User: The target is the oxidoreductase UcpA from a Porphyromonadaceae bacterium, possibly just one domain of it, and the design is a 71-residue minibinder.

Target: MVNNAGFGDFGHFSDTEWERHEQMIDLNMKTLSYFCYLFVQDWIPRKSGKILNIASTAAFQPGPGMSVYFASKAYVASFSQAIAYEFQKYGITVTALCPGPVRTNFGIAARMQHPNGFLKDMKTPLPGEVVAFGYRAMMKGKTLVIQGGLNKFVANLVRFIPRKWLITFSAKVISW

Starting design: DEERDREMEAFAEKYLRRIRAFRRSQGSDDEEEFEMIDSAFRAMVSIAFDLAEDDGEPPYEIVIASSDLFL

Structure prediction before any mutation:
């Protein structure tokens, strides 16, 4: 039986244990930022290096029902673009890859929590396929890339959608 | 080969040691949580080394960072 809290921790903000929110913030924001900090300490003097940070299509809108996760991916996307600009003078590139749903333990757990949600019907690439796409973008010096044509279209469209509508749609996608 | 594996291990250990020290300094000394970070980072390093080797690029200039991609 695979019905443990580790796979089903996403839900309404008030219904999730604080420790799970804290863990998400710690892994996706604090630890990721510190890895970048450590890398550039070594790489600025040598004037070379390439960073690929894995954000998400979740970066482009709020996600009711997965609020901290969506916010953390928005953090990664914004942070990556900012440091990409800062470090270009040192020959260091930073790429934010924004995949859609990925066939991972995290993605499986999210589908188990929301079996009728948008995620249940989407094709999900393997982690290796996601990384290969991001690697190619990183080698081309791209700053922000979105995997998948539909995902790319939707992500670019959201800036023209009223925020209230965007939030409502996101809530329906996550819950269904 | 042995040299590639040694280089991968040296690269990963260099940063994982620093991350562990940082987390302990912040009061985050949960060993199980660190093992998750360790596993995820080593998987990312291994993928980065494989892809760089296929392209004939130096892998020590490449880092992939994502905790949730491999959890």
């Amino acid at each position: 039986m695979v019905n443990n809290a580790g796979f089903g921790d996403f839900g309404h903000f008030s219904d999730t244990e604080w420790e799970r929110h804290e863990q998400m913030i710690d892994l996706n924001m604090k630890t990721l930022s510190y890895f970048c900090y450590l890398f550039v300490q070594d790489w600025i003097p040598r004037k070379s290096g390439k960073i690929l940070n894995i954000a998400s299509t979740a970066a482009f809108q709020p996600g009711p029902g997965m609020s901290v996760y969506f916010a953390s991916k928005a953090y990664v996307a914004s942070f990556s673009q900012a440091i990409a600009y800062e470090f270009q003078k040192y020959g260091i590139t930073v790429t934010a890859l924004c995949p859609g749903p990925v066939r991972t333990n995290f993605g499986i757990a999210a589908r188990m929590q929301h079996p009728n949600g948008f995620l249940k019907d989407m094709k999900t690439p393997l982690p290796g396929e996601v990384v290969a796409f991001g690697y190619r973008a990183m080698m081309k010096g791209k700053t922000l890339v979105i995997q998948g044509g539909l995902n790319k279209f939707v992500a670019n469209l959201v800036r023209f959608i009223p925020r209230k509508w965007l939030i409502t749609f996101s809530a329906k996608v996550i819950s269904w | 080969d042995e040299e590639r594996d040694r280089e991968m291990e040296a690269f990963a250990e260099k940063y994982l040691r620093r991350i562990r020290a940082f987390r302990r300094s912040q009061g985050s000394d949960d060993e199980e949580e660190f093992e998750m970070i360790d596993s995820a980072f080593r998987a990312m390093v291994s993928i980065a080394f494989d892809l760089a080797e296929d392209d004939g690029e130096p892998p020590y200039e490449i880092v992939i960072a994502s905790s949730d991609l491999f959890l």

How does the binder sit?

Advisor: All structures and outcomes here are computed, not measured. The binder's two helices lie against the target helix bearing Y34, F35, L38 and F39, and the second also reaches target Y135. Binder residues 61 to 65 pair their backbone with the target strand from K50 to I54, and a short tail follows.

User: The first step is L69T, in that tail, where the leucine only grazes target I54, V102, P127 and V131. What happens?

Advisor: Predicted binding is essentially unchanged. T69 makes no lasting target contact, and the leucine probably contributed little.

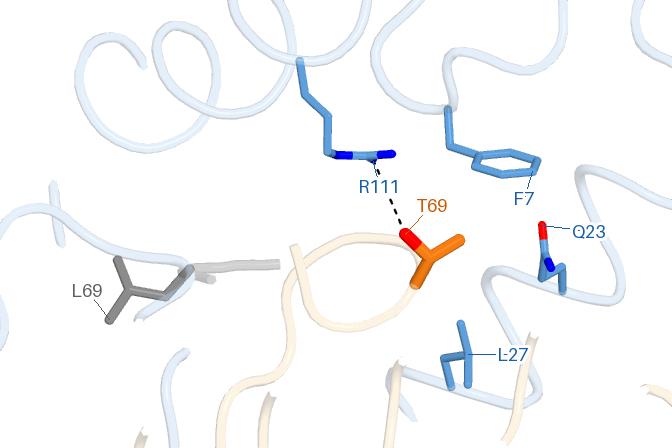
L69T near target F7, Q23, L27 and R111, with the old binder laid onto the new pose, the old side chain gray, the new one orange and target residues blue. In every panel, a dashed line is a polar contact in that particular model; the text follows the consensus of the predictions, so the two can differ.

User: What about Y15V? In the first helix, Y15 rests against target L38 and F39 and hydrogen-bonds to D42.

Advisor: This is expected to reduce affinity sharply. V15 touches target F35 and F39 but loses L38 and the hydrogen bond, and binder K14 loses its salt bridge to D42. Valine seems too short to span both the greasy patch and the acid.

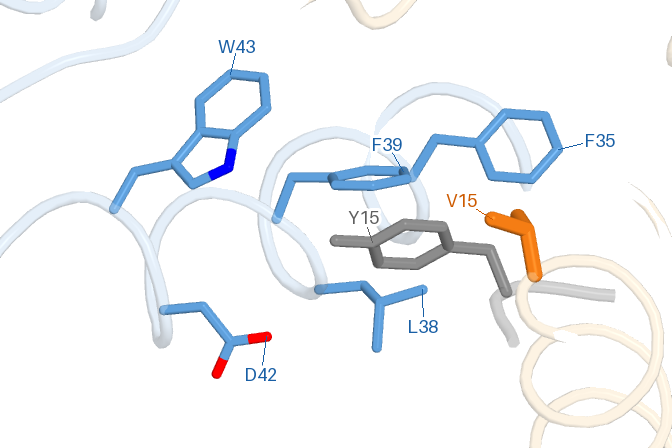
Y15V with target F35, L38, F39, D42 and W43.

User: One turn along, R18 leans on target L38 and forms a salt bridge with D42. How does R18V fare?

Advisor: It ranks far worse. The model cannot place this binder reliably, so its contacts are unknown. Losing arginine's reach and positive charge is a plausible cause.

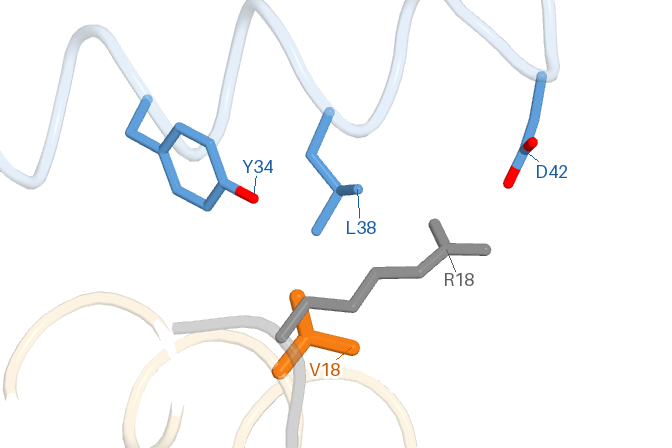
R18V with target Y34, L38 and D42.

User: And I37T, in the second helix, where isoleucine nestles against target L27, T31 and F35?

Advisor: By the model, it is less likely to bind. T37 only brushes L27, and binder R18's salt bridge disappears too. A smaller, polar side chain probably covers this largely nonpolar surface poorly.

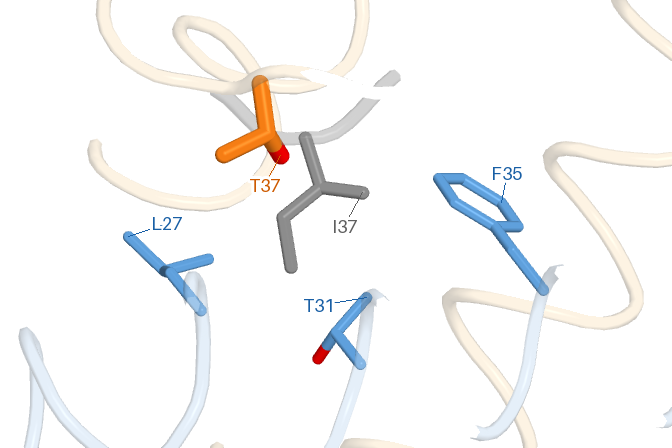
I37T with target L27, T31 and F35.

User: In the strand, A65 touches target L32 and pairs its backbone with L52 and I54. What does A65L do?

Advisor: It is expected to enhance affinity, and the working design now carries it. L65 keeps those contacts and also reaches target F35 and F39, apparently filling space that alanine leaves empty.

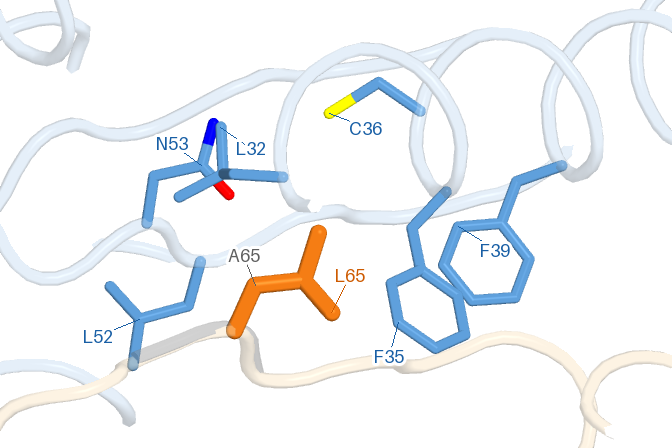
A65L with target L32, F35, C36, F39, L52 and N53.

User: Just before the strand, E61 makes a backbone hydrogen bond with target K50. How does E61D compare?

Advisor: It ranks about level with the working design and is not kept. D61 retains the backbone bond, which needs no particular side chain, and adds a salt bridge to target R46 without evident benefit.

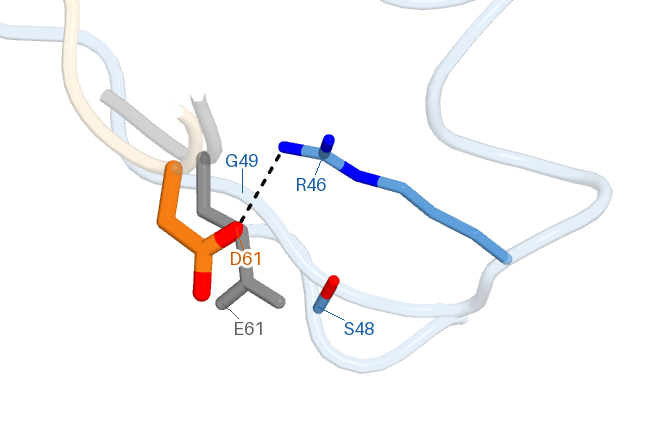
E61D with target R46, S48 and G49.

User: Take D55Q. In the second helix, D55 lies against target Y135 and hydrogen-bonds to it.

Advisor: Predicted binding stays much the same, so D55 remains. Glutamine still touches Y135 without the hydrogen bond, suggesting that bond is dispensable.

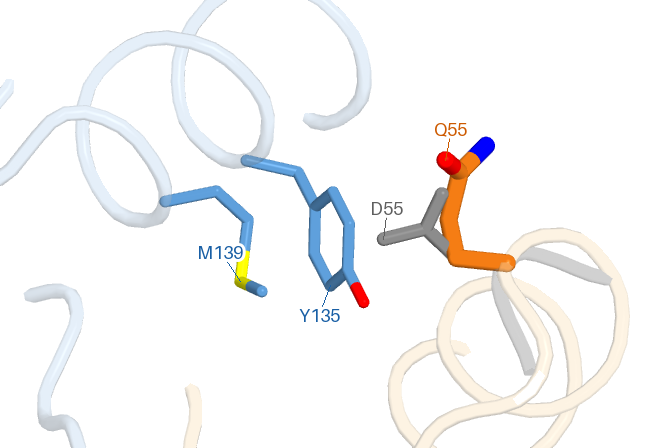
D55Q with target Y135 and M139.

User: What of V63Y? This strand valine contacts target F39, W43 and I51, and its backbone pairs with K50 and L52.

Advisor: Predicted binding is reduced. Y63 keeps the pairing, F39 and W43 but loses I51, while binder I64 and L65 lose touch with target I54 and L32, respectively. The ring may be too bulky for the strand to sit snugly.

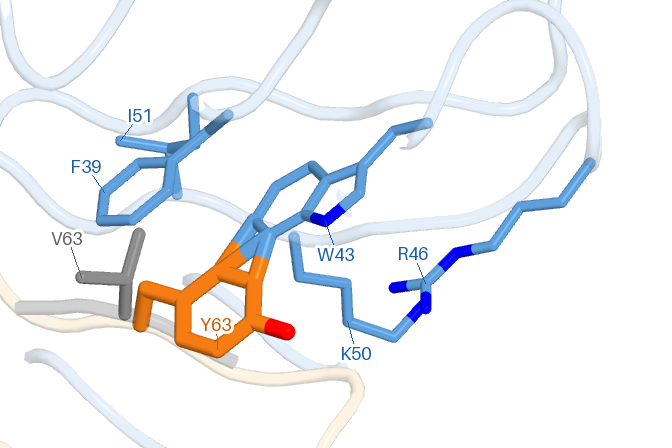
V63Y with target F39, W43, R46, K50 and I51.

User: L65 now sits among target L32, F35 and F39. What happens with L65Q?

Advisor: The ranking hardly moves, and leucine stays. Q65 keeps those neighbors and the strand pairing, adding hydrogen bonds to target N53 and the backbone of L32. Reach may matter more here than greasiness, provided a polar group finds partners.

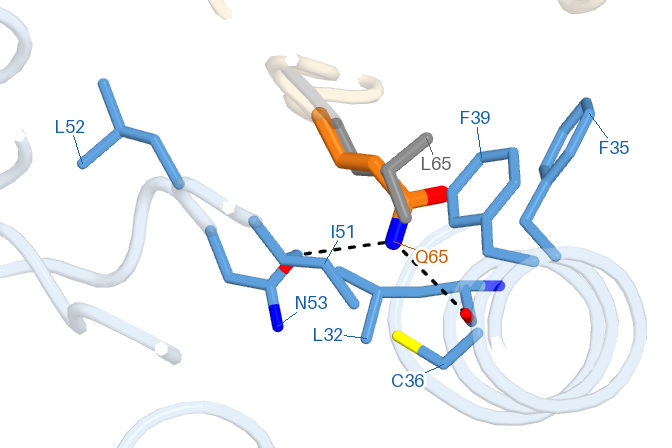
L65Q with target L32, F35, C36, F39, I51, L52 and N53.

User: Just past the strand, S66 touches target I54. How about S66D?

Advisor: By the model, it is more likely to bind, and it joins A65L in the working design. D66 itself still just touches I54. Elsewhere, binder D68 engages target Y69, and binder R23 hydrogen-bonds to target T31 as binder I37 loses it. Subtle repositioning could be responsible, but the contacts give no clear explanation.

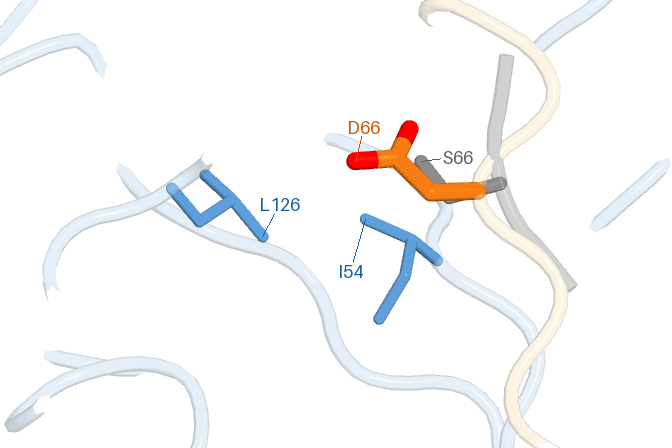
S66D with target I54 and L126.

User: In the tail, F70 lies on target L27 and F35. What does F70W do?

Advisor: It is expected to leave affinity about the same and is not adopted. W70 also reaches target L32, and binder D66 and D68 form salt bridges with target R103. Either ring seems to fit, and more contacts need not mean a better design.

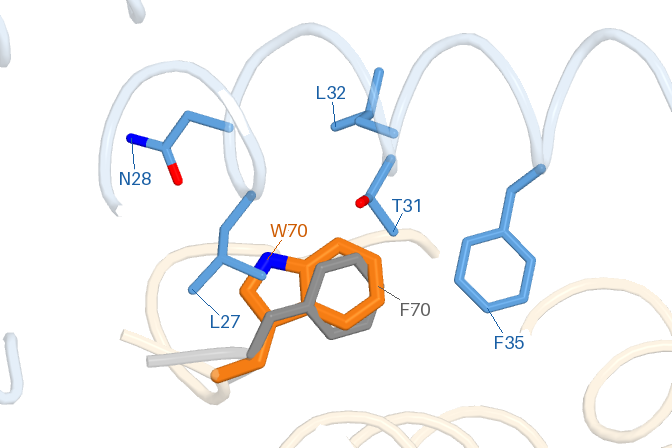
F70W with target L27, N28, T31, L32 and F35.

User: And D50S, in the second helix, where aspartate has no persistent target contact?

Advisor: It ranks neither better nor worse, so D50 stays. Serine makes no lasting contact either, which probably explains the tolerance.

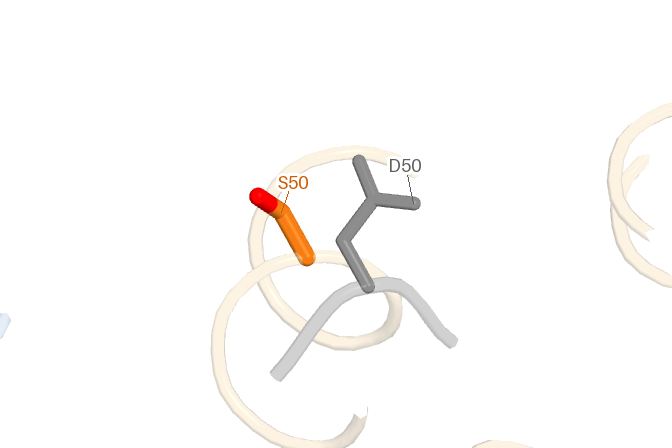
D50S, with no target residue close enough to draw.

User: Tail residue S67 touches target N28. How does S67P fare?

Advisor: Predicted binding holds steady, and serine is retained. P67 keeps N28 and adds target L32 and I54. The loop apparently accommodates proline's rigid backbone without profiting from it.

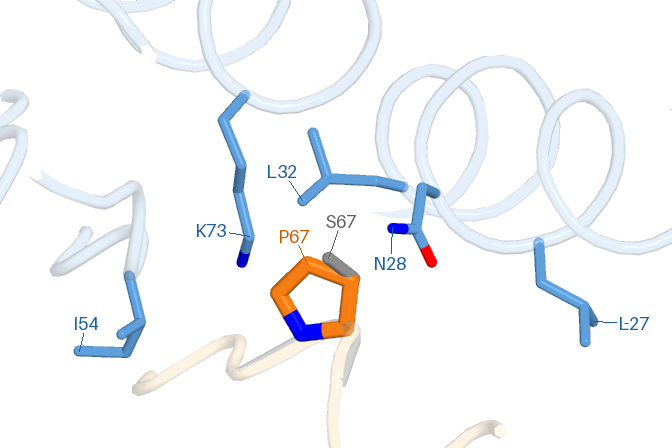
S67P with target L27, N28, L32, I54 and K73.

User: What about Y15M? The tyrosine still rests on target L38 and F39 and both touches and hydrogen-bonds to D42.

Advisor: This is expected to reduce affinity, so Y15 stays. M15 contacts target F35, L38 and F39 but not D42. Methionine and valine both lack the ring and hydroxyl, suggesting that nonpolar contact alone falls short. Methionine's greater reach may explain its milder setback.

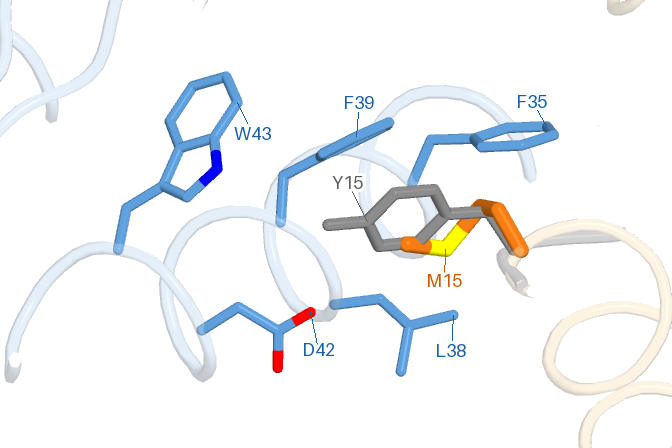
Y15M with target F35, L38, F39, D42 and W43.

User: In the strand, I64 lies against target L52 and I54. What does I64T do?

Advisor: Predicted binding is greatly reduced. T64 keeps I54 but loses L52, and binder D68 no longer rests against target Y69. Threonine generally suits strands, so the likely cost is lost hydrophobic cover.

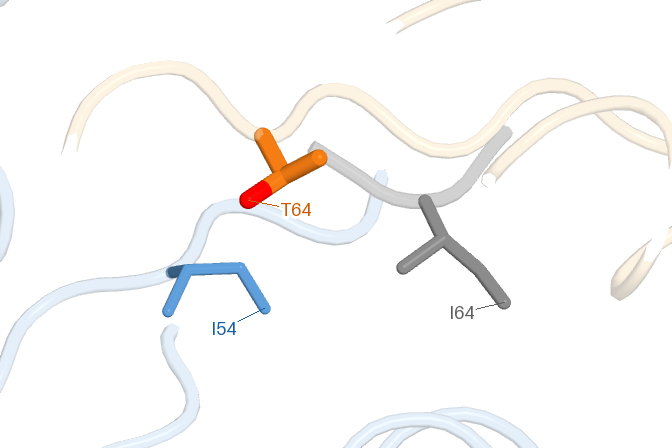
I64T near target I54, with the old binder laid onto the new pose.

User: Which design comes out best overall?

Advisor: A65L/S66D, which ranks far better than the start and has a confidently predicted interface.

Final design: DEERDREMEAFAEKYLRRIRAFRRSQGSDDEEEFEMIDSAFRAMVSIAFDLAEDDGEPPYEIVILDSDLFL

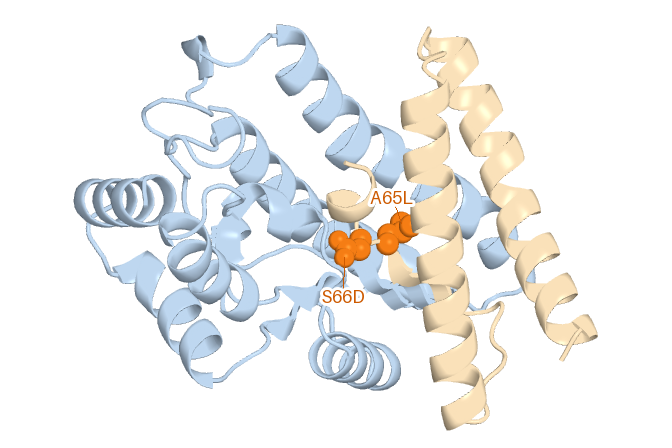
The whole final complex, with the target pale blue, the binder pale orange and the changed side chains, L65 and D66, as orange spheres.

User: So what does this target want from a binder?

Advisor: The predictions favor covering the target's hydrophobic patch from L27 to F39 while pairing with its K50 to I54 strand. In the binder's helices, they favor tyrosine at 15 and arginine at 18, each touching target L38 and engaging D42, and a hydrophobic isoleucine at 37. Binder I19, F22 and F41 also cover that target helix, though their importance is untested.

Along the binder's strand, they favor compact valine at 63, isoleucine at 64 and a side chain at 65 long enough to reach target F35 and F39, whether leucine or glutamine. Aspartate is preferred to serine at 66, for unclear reasons. Positions 50, 55, 61, 67, 69 and 70 tolerate the changes tried, without gain.

The predictions argue against giving up the links to target D42, putting threonine at binder position 37 or 64, or crowding position 63 with a large ring.